Designing a minibinder against ferrous iron transport protein A

The target is ferrous iron transport protein A from an Acidobacteriota bacterium.

Target sequence: MTGEPGVSLTELRTGDKARLVSMNPEVELRLFGFGLFPGIEIELLQRFPSYIIRCERTEVALETSVASQVRVTVVR

Starting minibinder: SLREEAIKIAESIEPKSNALRRMLERIIKLLKELPDLEEVLEIAIKGVENGIKNGRFKDEENAKELKKKLEEVLEKVKNQ

Backbone model:
């Protein structure tokens, strides 16, 4: 259990918009290459078979184990 | 060291937008926390380029300067 703010990315529903809060450094580096890091707003496009998130023109697919490590806050 | 050179480059860029300031802060953090300098530089450059392509930075010239200087350090890393 973590005391960090927000919820896991895996708790979003398809169509939810959320802002990235935190993730471990290796996941952060991976997402940084796509312009995704804390403070960036994303939209969840798909939950199965993998989580697909979008920011601007970039879509990234994340396996559940990685998505569960990403903390977000729901926007609106 | 080349890692210190890369950190100094990121610290030397004077951002005029919050977007570039935040990106610089994250680049410095990643350079300090992760061991593989070549990988960090490659991915940092990709992130800056993504921001430029998406029009994220009001101070586009400063972002391009950052990218160019980081590429120069990466070249030194690859030619060791």
């Amino acid at each position: 259990m973590t005391g960090e703010p927000g919820v896991s990315l895996t708790e979003l529903r398809t169509g939810d918009k959320a802002r990235l809060v935190s993730m471990n450094p290796e996941v952060e580096l991976r997402l940084f290459g796509f312009g995704l890091f804390p403070g960036i707003e994303i939209e969840l496009l798909q939950r199965f078979p993998s989580y697909i998130i979008r920011c601007e023109r970039t879509e990234v697919a994340l396996e559940t184990s990685v998505a569960s490590q990403v903390r977000v806050t729901v926007v609106r | 060291s080349l890692r210190e050179e890369a950190i100094k480059i990121a610290e030397s860029i004077e951002p005029k937008s919050n977007a570039l300031r935040r990106m610089l802060e994250r680049i410095i953090k990643l350079l300090k926390e992760l061991p593989d300098l070549e990988e960090v530089l490659e991915i940092a450059i990709k992130g800056v380029e993504n921001g430029i392509k998406n029009g994220r930075f009001k101070d586009e010239e400063n972002a391009k300067e950052l990218k160019k200087k980081l590429e120069e350090v990466l070249e030194k890393v690859k030619n060791q």

All structures and changes in binding described here were predicted, not measured.

The first round tried L30M, and the calculation strongly disfavored it. L30, on the binder's second helix, had rested against target residues E28, L29 and F32. With methionine, the complex could not be modelled reliably. Both side chains are hydrophobic, so this spot may depend on leucine's compact, branched shape.

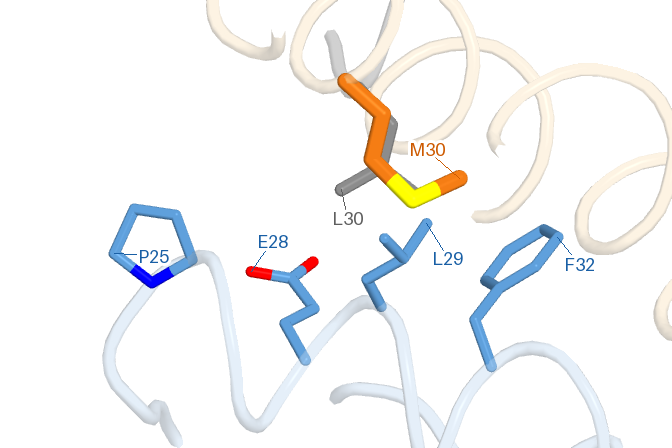
L30M beside target P25, E28, L29 and F32, with the old side chain in gray, the new one in orange and target residues in blue. Dashes in these pictures mark polar contacts in a single prediction; the discussion ignores those that don't recur across predictions.

Next came R26K, a large predicted loss. On the same helix, R26 had formed a salt bridge with the target's E28 and lain against its F32, F37 and P38. Lysine keeps the charge but lacks arginine's flat guanidinium group, and it gave no dependable binding arrangement. Positive charge alone was evidently not enough.

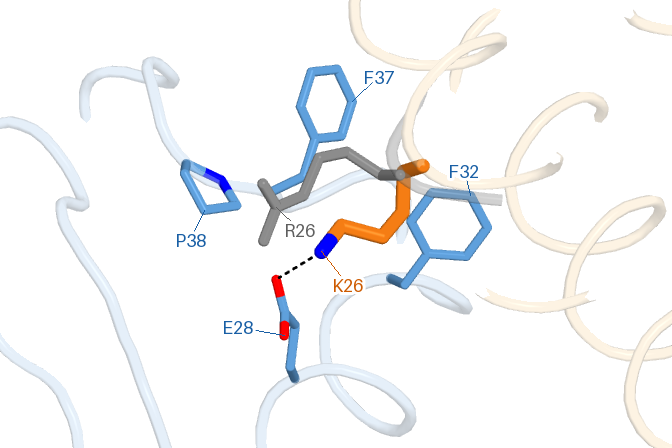
R26K with target E28, F32, F37 and P38.

With E39V, on the binder's third helix, the modelled interaction got weaker. The glutamate had packed against target L29, which the shorter valine only grazed. Binder L30 also lost contact with target E28, and binder N50 lost its hydrogen bond to target T58. A more hydrophobic side chain may be of little use if it falls short of its partner.

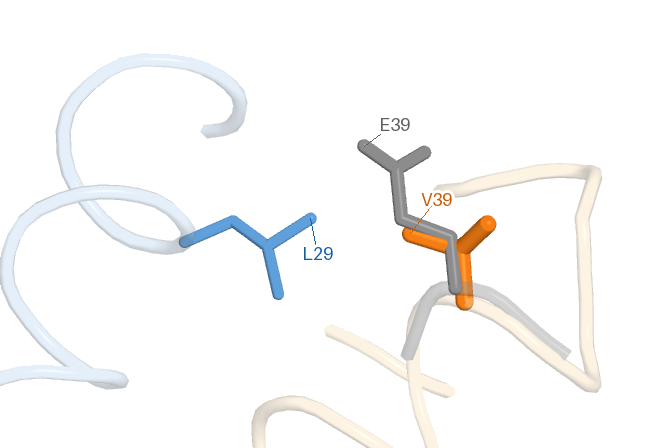
E39V with target L29.

E39Q, at the same position, also came out behind in the prediction. Glutamine is about as long as glutamate and still reached target L29, so the contacts do not explain the loss. Both replacements removed a negative charge, which may have mattered.

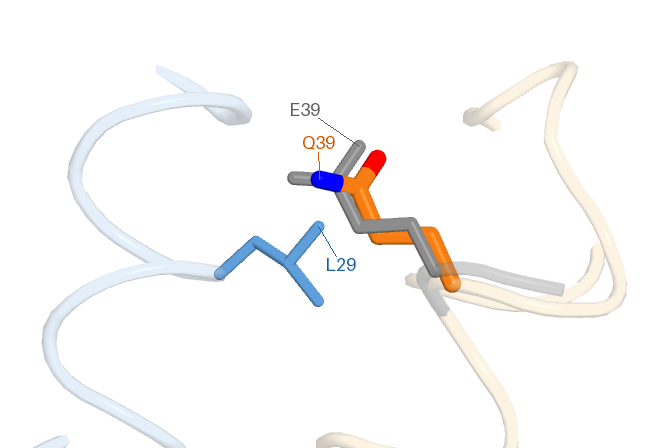
E39Q with target L29.

R22H was predicted to be deleterious. This second-helix position only brushed target F37, whether it held arginine or histidine, and binder K46 even gained contact with target G33. The contacts offer no clear cause, though histidine gives up both length and most of the positive charge.

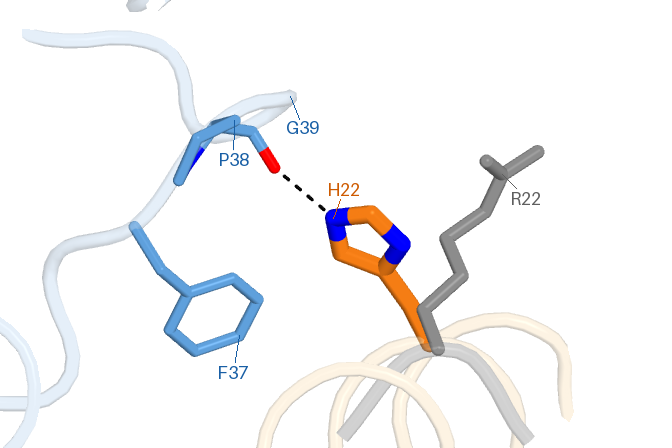
R22H with target F37, P38 and G39.

The sixth round, R56H, brought a steep predicted loss. From a binder loop, R56 had hydrogen-bonded to the backbone of target G35 and made a salt bridge with target E56. Histidine left the model without a trustworthy pose. Being shorter and mostly uncharged, it was probably a poor stand-in for either interaction.

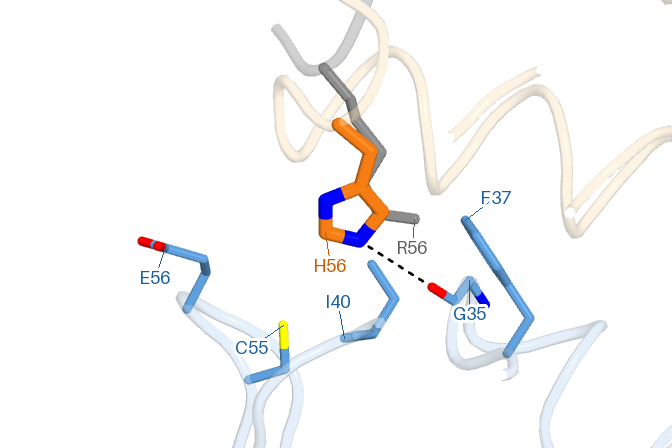
R56H with target G35, F37, I40, C55 and E56.

V48I was favored by the calculation and became part of the working design. Neither valine nor isoleucine at this third-helix position touched the target consistently, so direct contact does not account for the gain. The extra carbon might have improved the binder's own packing.

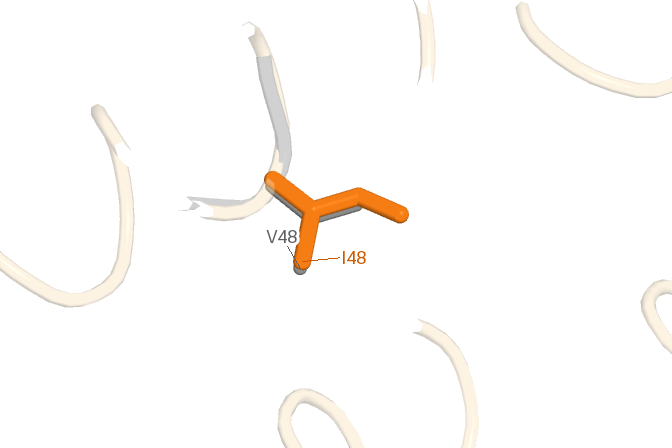
V48I, with no target residue close enough to be drawn.

K46R came out behind the new working design in the prediction. Also on the third helix, the lysine had made only glancing contact with target G33, and arginine did the same. The bulkier charged group found no new partner, and the reason for the loss is unclear.

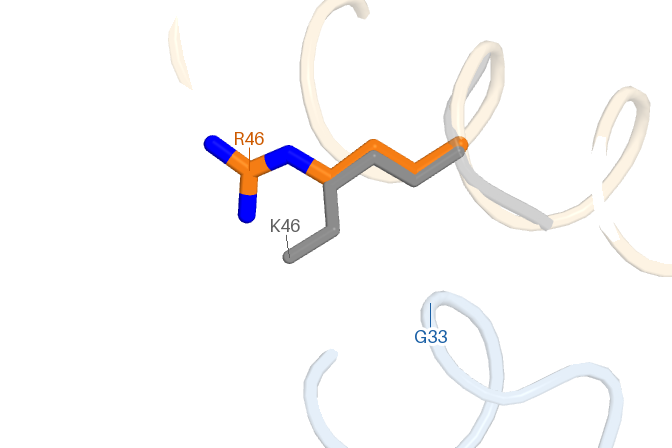
K46R with target G33.

For I27E, the modelled interaction got much weaker. I27, on the second helix, had packed against target F32, and with glutamate no reliable complex emerged. The likely problem was the cost of burying a negative charge against a hydrophobic ring.

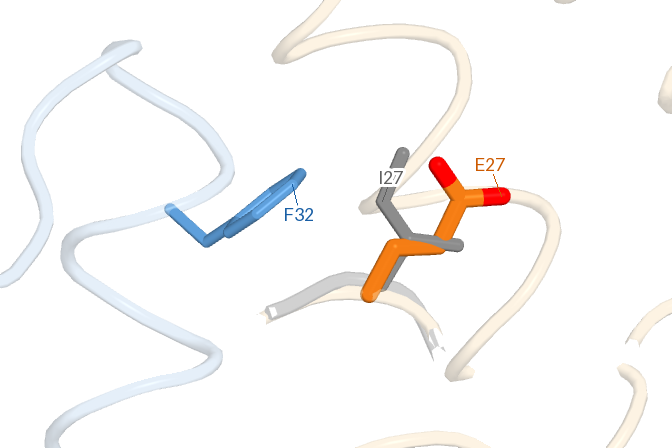
I27E with target F32.

Round ten repeated R26K, now alongside I48, and it was again predicted to be highly deleterious. Arginine's salt bridge to target E28 and its packing on F32, F37 and P38 once more gave way to an uncertain pose. The change on the third helix had not made lysine acceptable.

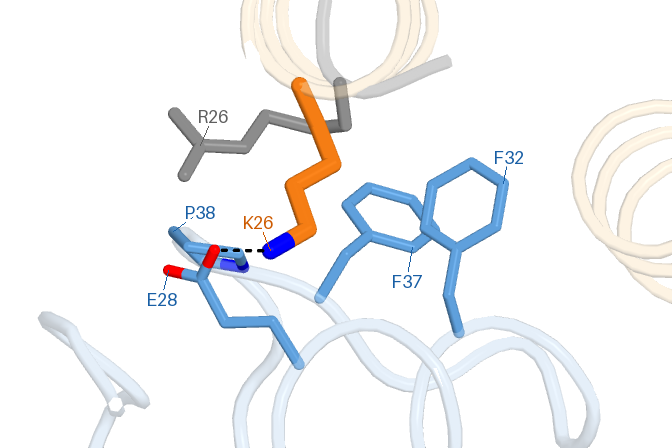
R26K in the I48 background, with target E28, F32, F37 and P38.

R26T followed, a predicted gain that was carried forward. Threonine gave up the salt bridge and the contact with target P38, but packed against target E28, F32 and F37. Nearby, binder R22 settled onto target F37 and G39, and binder K29 onto target E28, while binder N50 lost its hydrogen bond to target T58.

The salt bridge from position 26 was therefore dispensable. One reading of all three side chains is that this spot rewards close packing, which arginine's flat end or a compact threonine can supply better than a flexible lysine. The smaller residue may also have let its neighbors approach the target.

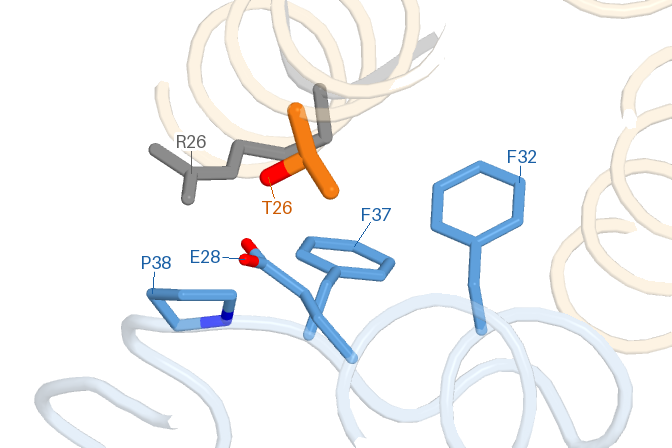
R26T with target E28, F32, F37 and P38.

The calculation heavily disfavored L34N. In the loop after the binder's second helix, L34 had covered target P25 and L29, whereas asparagine scarcely reached L29. Binder R22, L30 and A44 lost their contacts with target G39, P25 and F32, respectively, and binder E33 ended up near the like-charged target E28. A small polar residue seems to have left this hydrophobic edge poorly anchored.

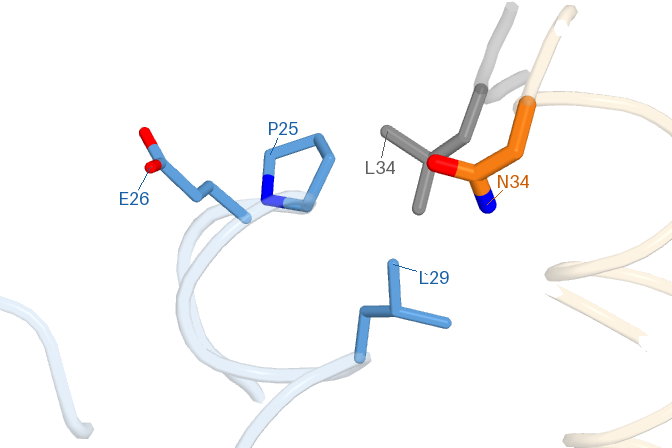
L34N with target P25, E26 and L29.

R22I fell far behind in the prediction. In the working design, R22 now lay across target F37 and G39. Isoleucine kept only F37, and binder T26 lost its own contact with that ring. Together with the histidine result, this suggests that the position benefits from arginine's length, its charge or both.

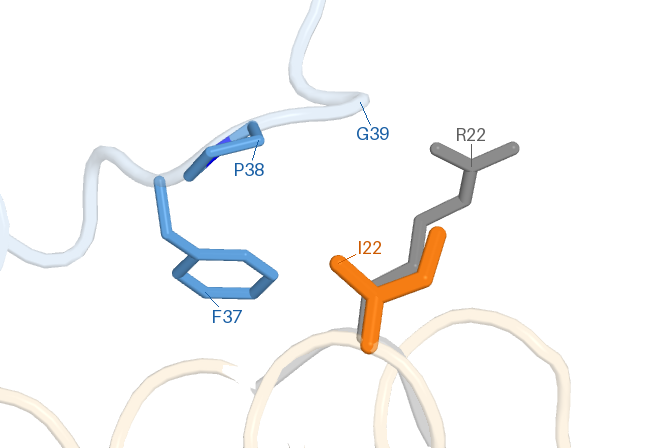
R22I with target F37, P38 and G39.

I43S was predicted to be neutral and was not kept. On the third helix, I43 had packed against target L29. Serine retained that contact and added hydrogen bonds to the backbone of target L29 and G33, while binder K46 and N50 gained packing on target G33 and G35, respectively. However, binder V40 came away from target L29, and N50 lost a hydrogen bond to the backbone of target G33. The gains and losses apparently cancelled.

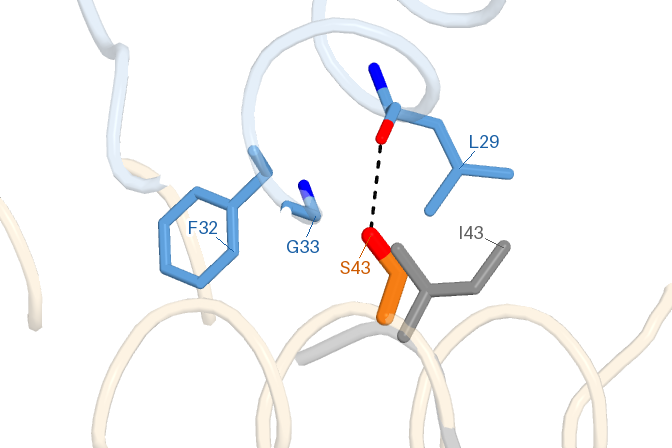
I43S with target L29, F32 and G33.

With A44L the modelled interaction got stronger, and the substitution joined the working design. Alanine at this third-helix position already touched target F32, and leucine offered the ring more hydrophobic surface. Binder I48 now reached F32 too, binder T26 traded target E28 for P38, and binder K29 hydrogen-bonded to the backbone of target M23. Fuller packing around F32 plausibly outweighed the loss of the salt bridge between binder R56 and target E56.

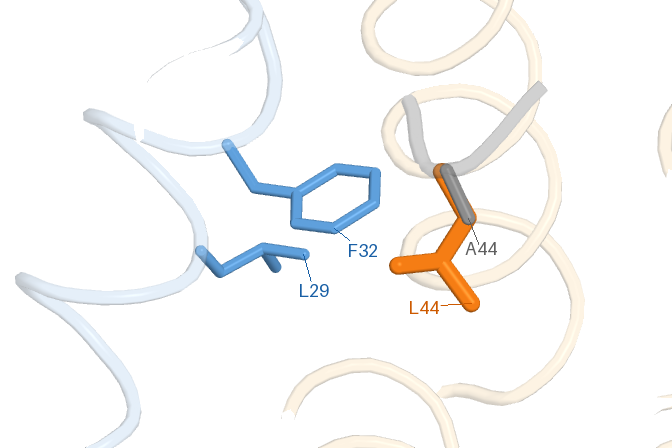
A44L with target L29 and F32.

M23F produced a large predicted loss. The binder's M23, on the second helix, had packed against target F32 and F37, and phenylalanine touched both as well. The salt bridge from binder R56 to target E56 returned, but binder I48 lost its contact with F32. A rigid ring may have crowded a space that flexible methionine could fit.

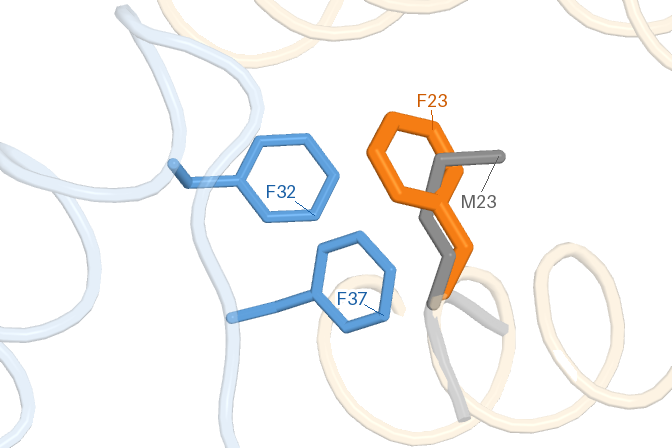
M23F with target F32 and F37.

The best design overall combined R26T+A44L+V48I and came out far ahead of the starting design in the prediction, with a confidently modelled interface.

Final minibinder: SLREEAIKIAESIEPKSNALRRMLETIIKLLKELPDLEEVLEILIKGIENGIKNGRFKDEENAKELKKKLEEVLEKVKNQ

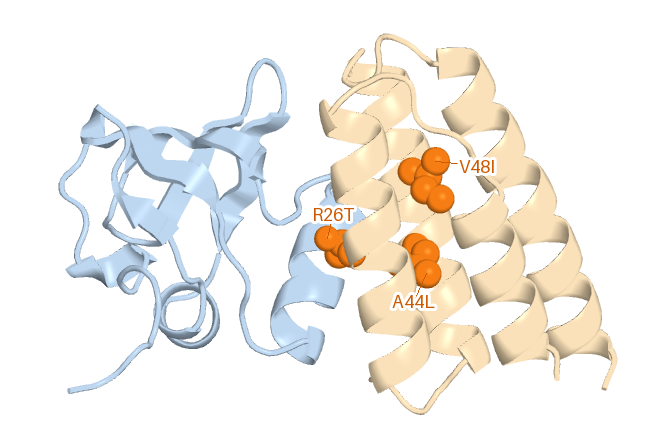
The whole final complex, with the target in pale blue, the binder in pale orange and the side chains that differ from the start as orange spheres.

For this target, the predictions favor a closely fitted hydrophobic surface around its F32, supplied by binder M23, T26, I27, L30, L44 and I48. The neighboring target F37 is covered by binder R22, M23, T26 and R56, while target L29 is met by binder L30, L34, V40 and I43. Aliphatic side chains suited much of this surface, with methionine preferred at binder position 23, leucine at 30, 34 and 44, isoleucine at 27 and 48, and a compact threonine at 26. Position 43 also tolerated a serine that could hydrogen-bond to the target's backbone.

Around that center, the predictions favor keeping arginine at binder positions 22 and 56, the latter reaching the backbone of target G35. Binder K29 pairs with target E28, and binder N50 and N54 hydrogen-bond to target G33 and T58, respectively, though these were never varied. Binder E39 and K46 were better left alone, for reasons the contacts do not settle.

The calculations argue against placing a negative charge on target F32, putting phenylalanine at binder position 23, making position 34 small and polar, or shortening the arginines at 22 and 56. They also caution against assuming that similar residues are interchangeable, since methionine at 30 and lysine at 26 both brought large predicted losses.